# Design review: a minibinder against endoribonuclease YbeY

Target, endoribonuclease YbeY: MAALDIQISVEAEGWSSEENLAAFATKVLNAAVDFLKREEEQPFPKMPVELSLVFTDDENIREINAEWRDKDKATNVLSFPAFPLEPGGMPGPMLGDIVIARETVEREALELDKSFEDHLTHLLVHGFLHLFGYDHMDEEEAEEMESLETRILAVLGLSDPYAGQEPL

Starting binder: SEALEKAIEYVRERLAELTLQEIYDIFMKLLEEELKEIEDEEEKERLREEYWEAMLQLHRELKEYLREHGESYFAGRGKGGVNFYQ

Here is the predicted structure of the unmutated complex.
């Protein structure tokens, strides 16, 4: 039984087709779900849990960031959990929204010497974990979340995105 | 169930007033009360599925309502992305 019902919105030019993005997101997020179930004992309800993925641009994400987070600037990914879920908690029918900006992902991928797809994969996993209540407000939380990200990405065949970074 | 149908109509009449959290709380409380009166586990599971689908449907209706009225909808304050370190 599929754990996720993924709703895709493409709200900017330059993204691949909605069909391709749905296939990509399904592959990435199903791997994350399987990992969370197996390694973190994350409970899931019997019915699929919905989430919304919005593939947009720097201009739109800047406006969203300003309106909802008081930060008038573009960013790579934003996550809006539908409910205040804590790690390990049972999700409700909706997880929330993930919003990704194409130009920032492209720019960061070049700066990090990563393919666009690899960088997008990391950002999607990062945004997804936020919907389950993982965060990086202190060193312990950040280490836990980053460890999960790295381990999920390894299942997907990607190298550690935090290699060479210092804690904090 | 008849209680579920009444709750659905209550919410539909108040899409301009209710948040997603309030809708969720209404349905979860009602479901909990209805389950107390059911002993058959198979019937309980069918009721849970009915409530689940109703909440999903109303969530979609709420987002559509807000979009049609020129409003964006995101729950609560958002969470930020990854800091770029190299």

All structures and binding outcomes here are computer predictions, judged by a model's rating of the interface rather than by experiment.

## 1. Q21I/G81L

Q21I/G81L was predicted to leave binding about the same, so the starting design remained the parent. In binder helix 2, I21 rested against target P84, which Q21 had only grazed. In the binder's C-terminal loop, L81 lost the backbone hydrogen bond that glycine had made with target V77. The pose shifted, trading some loop contacts for others, including a new salt bridge from binder R77 to target E67.

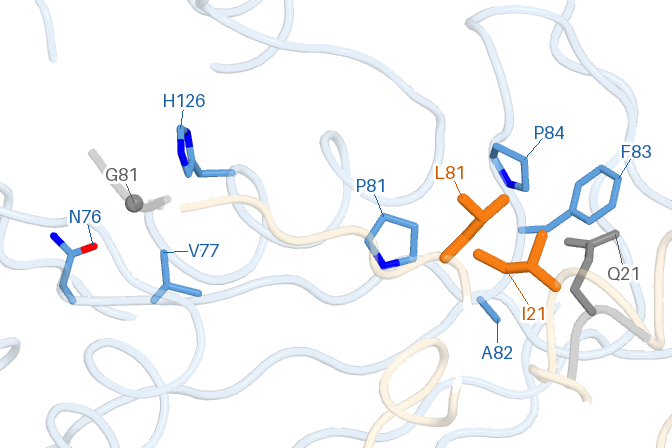
Q21I/G81L near target V77, F83 and P84, with old side chains in gray, new ones in orange and target residues in blue. Only one of the repeated predictions is pictured each time, with dashes for its possible hydrogen bonds; some don't hold up in repeat predictions, and the text doesn't count them.

## 2. A75T/Q86V

By the score, A75T/Q86V was level with the parent, and it was not kept. Binder loop residue A75 had packed against target A82, whereas threonine only brushed A82 and W68. At the binder's terminus, valine lost a marginal contact with target L112. A salt bridge from binder E45 to target K46 also disappeared without evident cost.

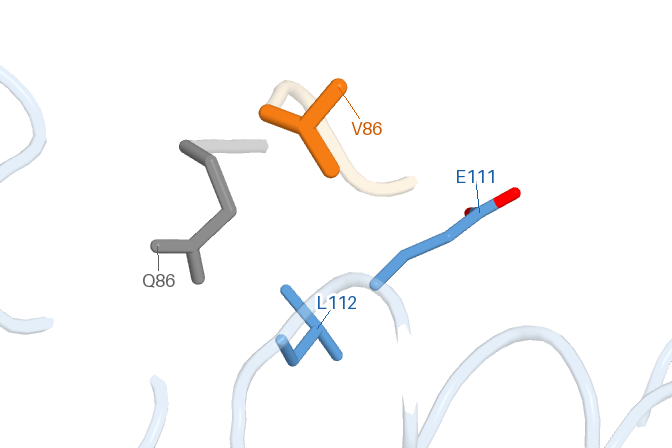
Q86V beside target E111 and L112.

## 3. W52V

W52V was predicted to weaken binding and was discarded. The helix 3 tryptophan had lain against target P45, M47, V49, G92 and P93 and hydrogen-bonded to the P48 backbone. The model could not place the mutant reliably. Valine was probably too small to cover this largely nonpolar patch, and its side chain could not donate a hydrogen bond.

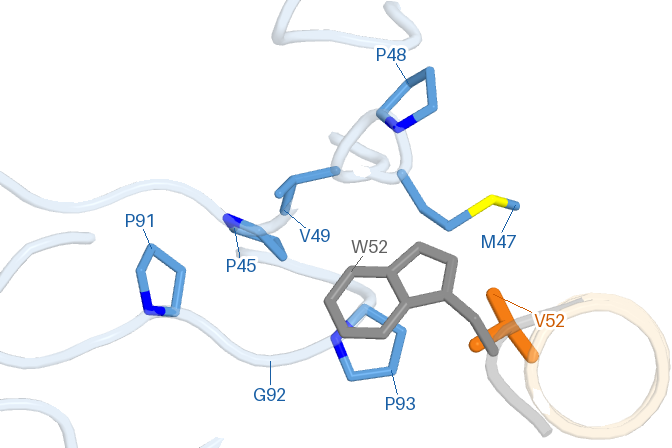
W52V among target P45, M47, P48, V49 and P93.

## 4. Y73P

Y73P was expected to be a stronger binder and became the parent. Neither residue at this loop position touched the target consistently, and neighboring binder F74 lost contact with target W68, so the contacts did not explain the gain. Proline may have helped by restricting the loop's backbone.

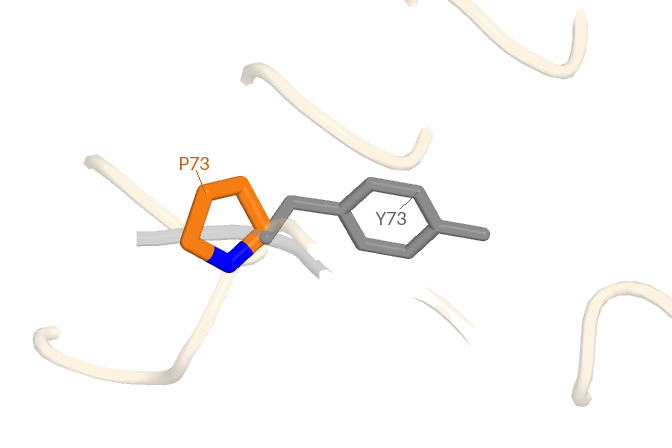
Y73P, with no target residue near enough to be drawn.

## 5. V82L

V82L made no appreciable difference to predicted binding and was set aside. The loop valine had nestled against target H122, L123, H126 and Y162. Leucine found no lasting contact, and binder F84 also left target H122. The longer side chain may have fitted poorly, but the contacts did not explain why the loss was tolerated.

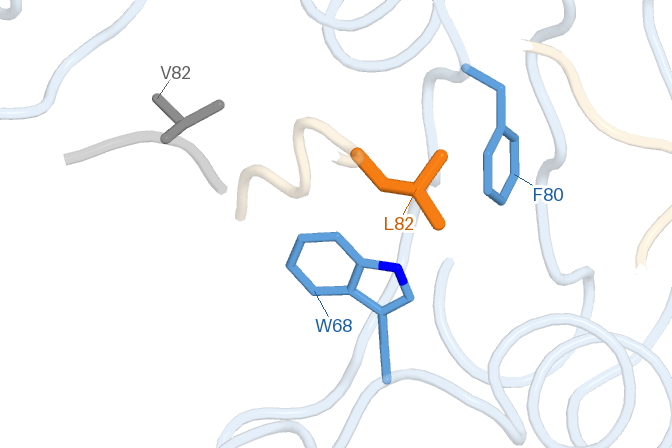
V82L with target W68 and F80, the old binder overlaid on the new pose.

## 6. K79A

By the model, K79A was about as likely to bind as the parent, which was retained. Alanine gave up the loop lysine's salt bridge to target D135 but preserved the backbone hydrogen bond with target S79 and the packing against H130. The charge pair may have been dispensable, or offset by new contacts such as a hydrogen bond from binder Y85 to target E111.

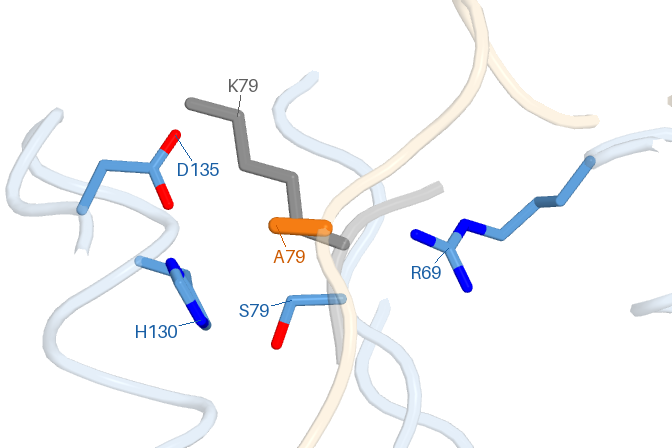
K79A near target S79, H130 and D135.

## 7. L20N/H59L

L20N/H59L was predicted to strengthen binding greatly, and both changes joined Y73P in the parent. In helix 2, N20 stayed against target F83 and replaced leucine's packing on target A82 with a hydrogen bond to its backbone. In helix 3, H59 had touched only target M94, while L59 reached F83 and P93 as well. Leucine plausibly suited that nonpolar cluster better, although this mutant alone could not apportion the credit.

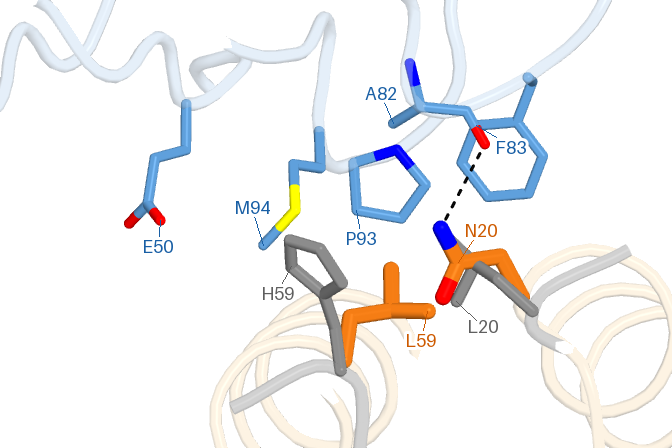
L20N/H59L facing target A82, F83, P93 and M94.

## 8. E49V/L56M

E49V/L56M scored much like the parent and was not carried forward. Both changes lay in helix 3. V49 retained little of glutamate's contact with target M47, while M56 covered target E50 and P93 as leucine had, and binder R60 added packing against E50. Methionine appeared to be an adequate hydrophobic substitute.

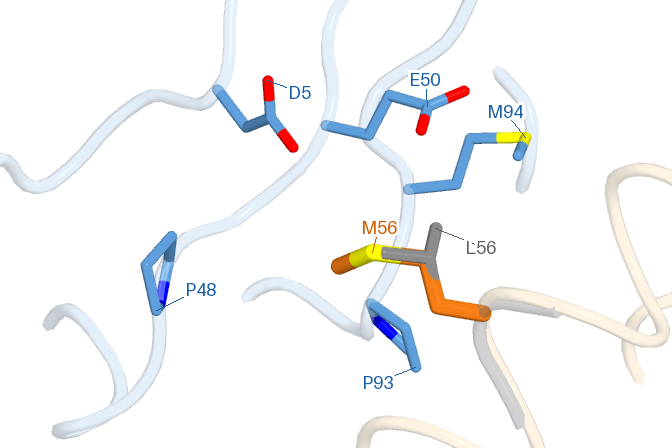
L56M near target E50, P93 and M94.

## 9. R60K

Predicted binding was essentially unchanged by R60K, and the parent stood. The helix 3 arginine had formed salt bridges with target D5 and E50, whereas lysine paired only with E50. Binder F74 also lost contact with target I64 and V99. A positive charge near E50 may have been sufficient, though no uncharged residue was tried.

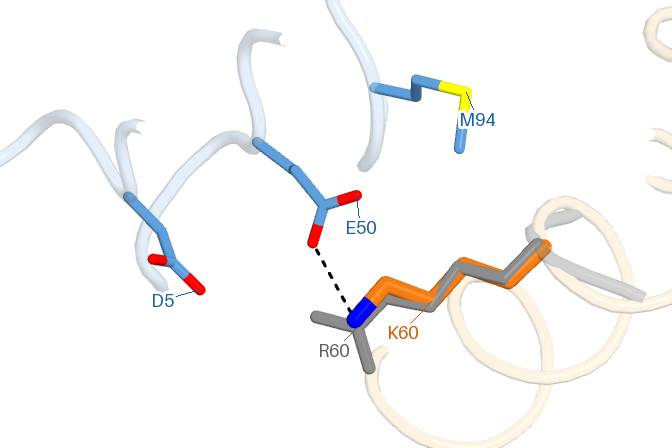
R60K opposite target D5 and E50.

## 10. N20M

N20M was inferior by the score and was dropped. Methionine still lay against target F83 but could not reproduce asparagine's hydrogen bond to the target A82 backbone. This suggested that a short polar donor served this helix 2 position better than added hydrophobic bulk.

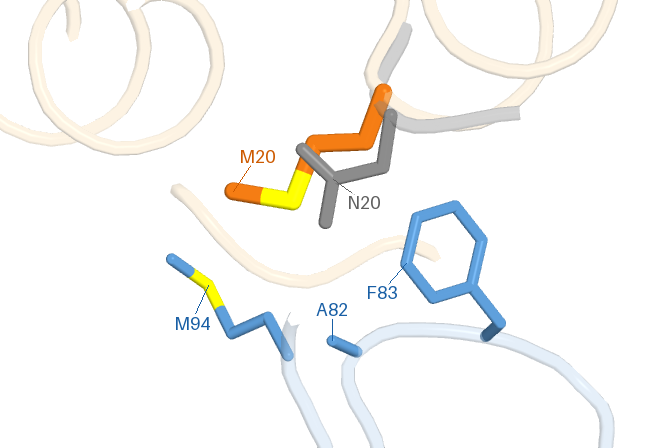
N20M beside target A82, F83 and M94.

## 11. R77D

R77D was expected to bind about as well as the parent and was not adopted. The loop arginine had only skimmed target W68, S79, F80 and P81, and aspartate stayed at the fringe of S79 and P81. Such loose contact probably explained why reversing the charge mattered little. Binder F74 again lost its contact with target V99.

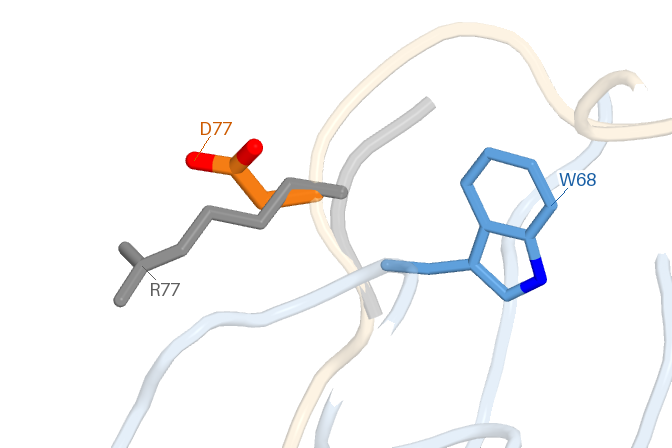
R77D near target W68.

## 12. F74Y/Q86N

F74Y/Q86N was predicted neither to improve nor to impair binding, leaving the parent in place. Like phenylalanine, Y74 sat against target I64, F80, D97 and V99, suggesting room for either aromatic ring. Terminal N86 lost faint contacts with target Q165 and E166. As the pose shifted, binder G78 and K79 lost backbone hydrogen bonds to target R69 and S79, while binder F84 picked up target R69 and L78.

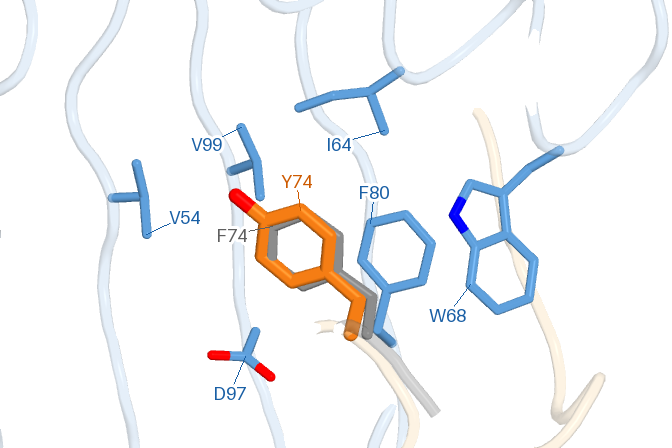
F74Y among target I64, W68, F80, D97 and V99.

## 13. A75V/G80Y

The model rated A75V/G80Y on a par with the parent, and neither change was kept. In an altered pose, V75 met target W68 and F80 instead of A82. Binder G80 had hydrogen-bonded through its backbone to target H126 and H130. Tyrosine instead bonded to the backbone of target P81 and A82 and leaned on F83 and P84. The new contacts may have compensated for those the loop gave up.

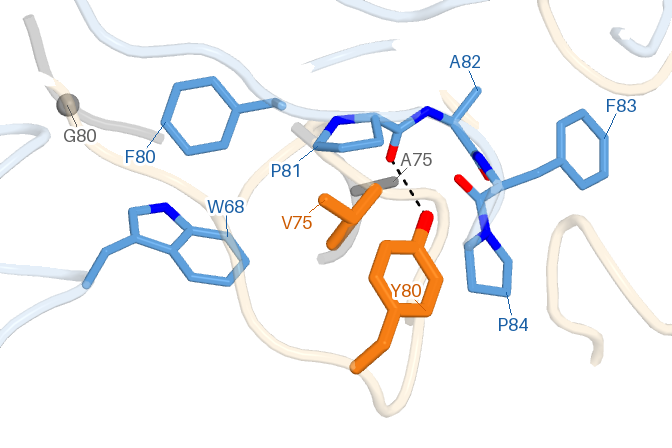
A75V/G80Y near target W68, F80, P81, A82 and F83, the old binder overlaid on the new pose.

## 14. K63I/F74V

K63I/F74V was predicted to impair binding severely and was rejected. In helix 3, I63 still touched target M94 but lost the salt bridge to D97. V74 reached only target F80, leaving I64, D97 and V99. The pose moved and loop hydrogen bonds broke, but the same bonds had been lost harmlessly in mutants 12 and 13. The missing charge, the missing ring or both were therefore likelier causes.

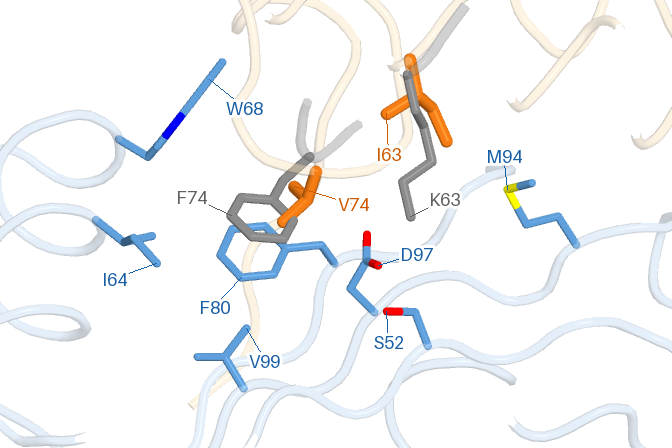
K63I/F74V near target I64, F80, M94, D97 and V99.

## 15. L59H

The reversion L59H was far less likely to bind, by the model, so leucine stayed. Histidine touched the same target residues, F83, P93 and M94, but its polar ring presumably matched them poorly. Farther away, binder K79 lost its salt bridge to target D135, and binder G80 its hydrogen bonds to target H126 and H130. With N20 still present, this mutant isolated L59 as a major contributor to predicted binding.

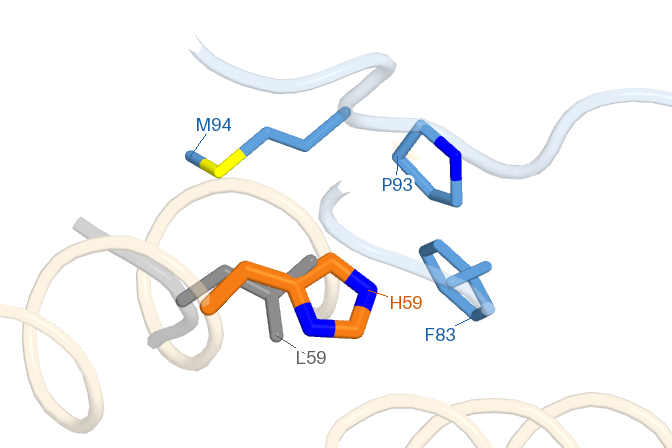
L59H against target F83, P93 and M94.

## The final design and what the predictions favor

The best design was mutant 7, carrying L20N/H59L/Y73P. Its interface was modelled with confidence, and it was expected to be a much stronger binder than the starting design.

Final binder: SEALEKAIEYVRERLAELTNQEIYDIFMKLLEEELKEIEDEEEKERLREEYWEAMLQLLRELKEYLREHGESPFAGRGKGGVNFYQ

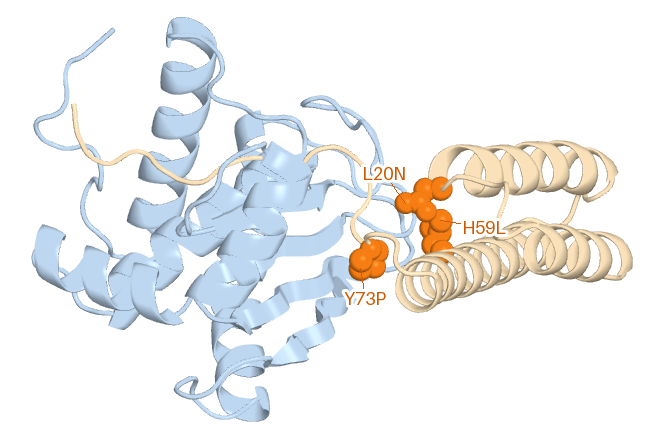
The final complex, with the target in pale blue, the binder in pale orange and the L20N/H59L/Y73P side chains as orange spheres.

The predictions favor nonpolar coverage of the target's loops by binder helix 3: leucine at 59 against target F83, P93 and M94, and tryptophan at 52 across target P45, M47, G92 and P93. In helix 2, they favor asparagine at 20, able to donate a hydrogen bond to the target A82 backbone. Proline is preferred over tyrosine at binder position 73, despite making no steady contact. They also support keeping an aromatic ring at 74, against target I64 and F80, together with lysine at 63 near target D97, although these two were only removed jointly. Either arginine or lysine at 60 can pair with target E50.

The changes to avoid are valine at 52, histidine at 59, methionine at 20 and the combined loss of K63 and F74. From position 75 onward, the binder's loop tolerated every change tried, sometimes by rearranging, but none of those mutants improved predicted binding.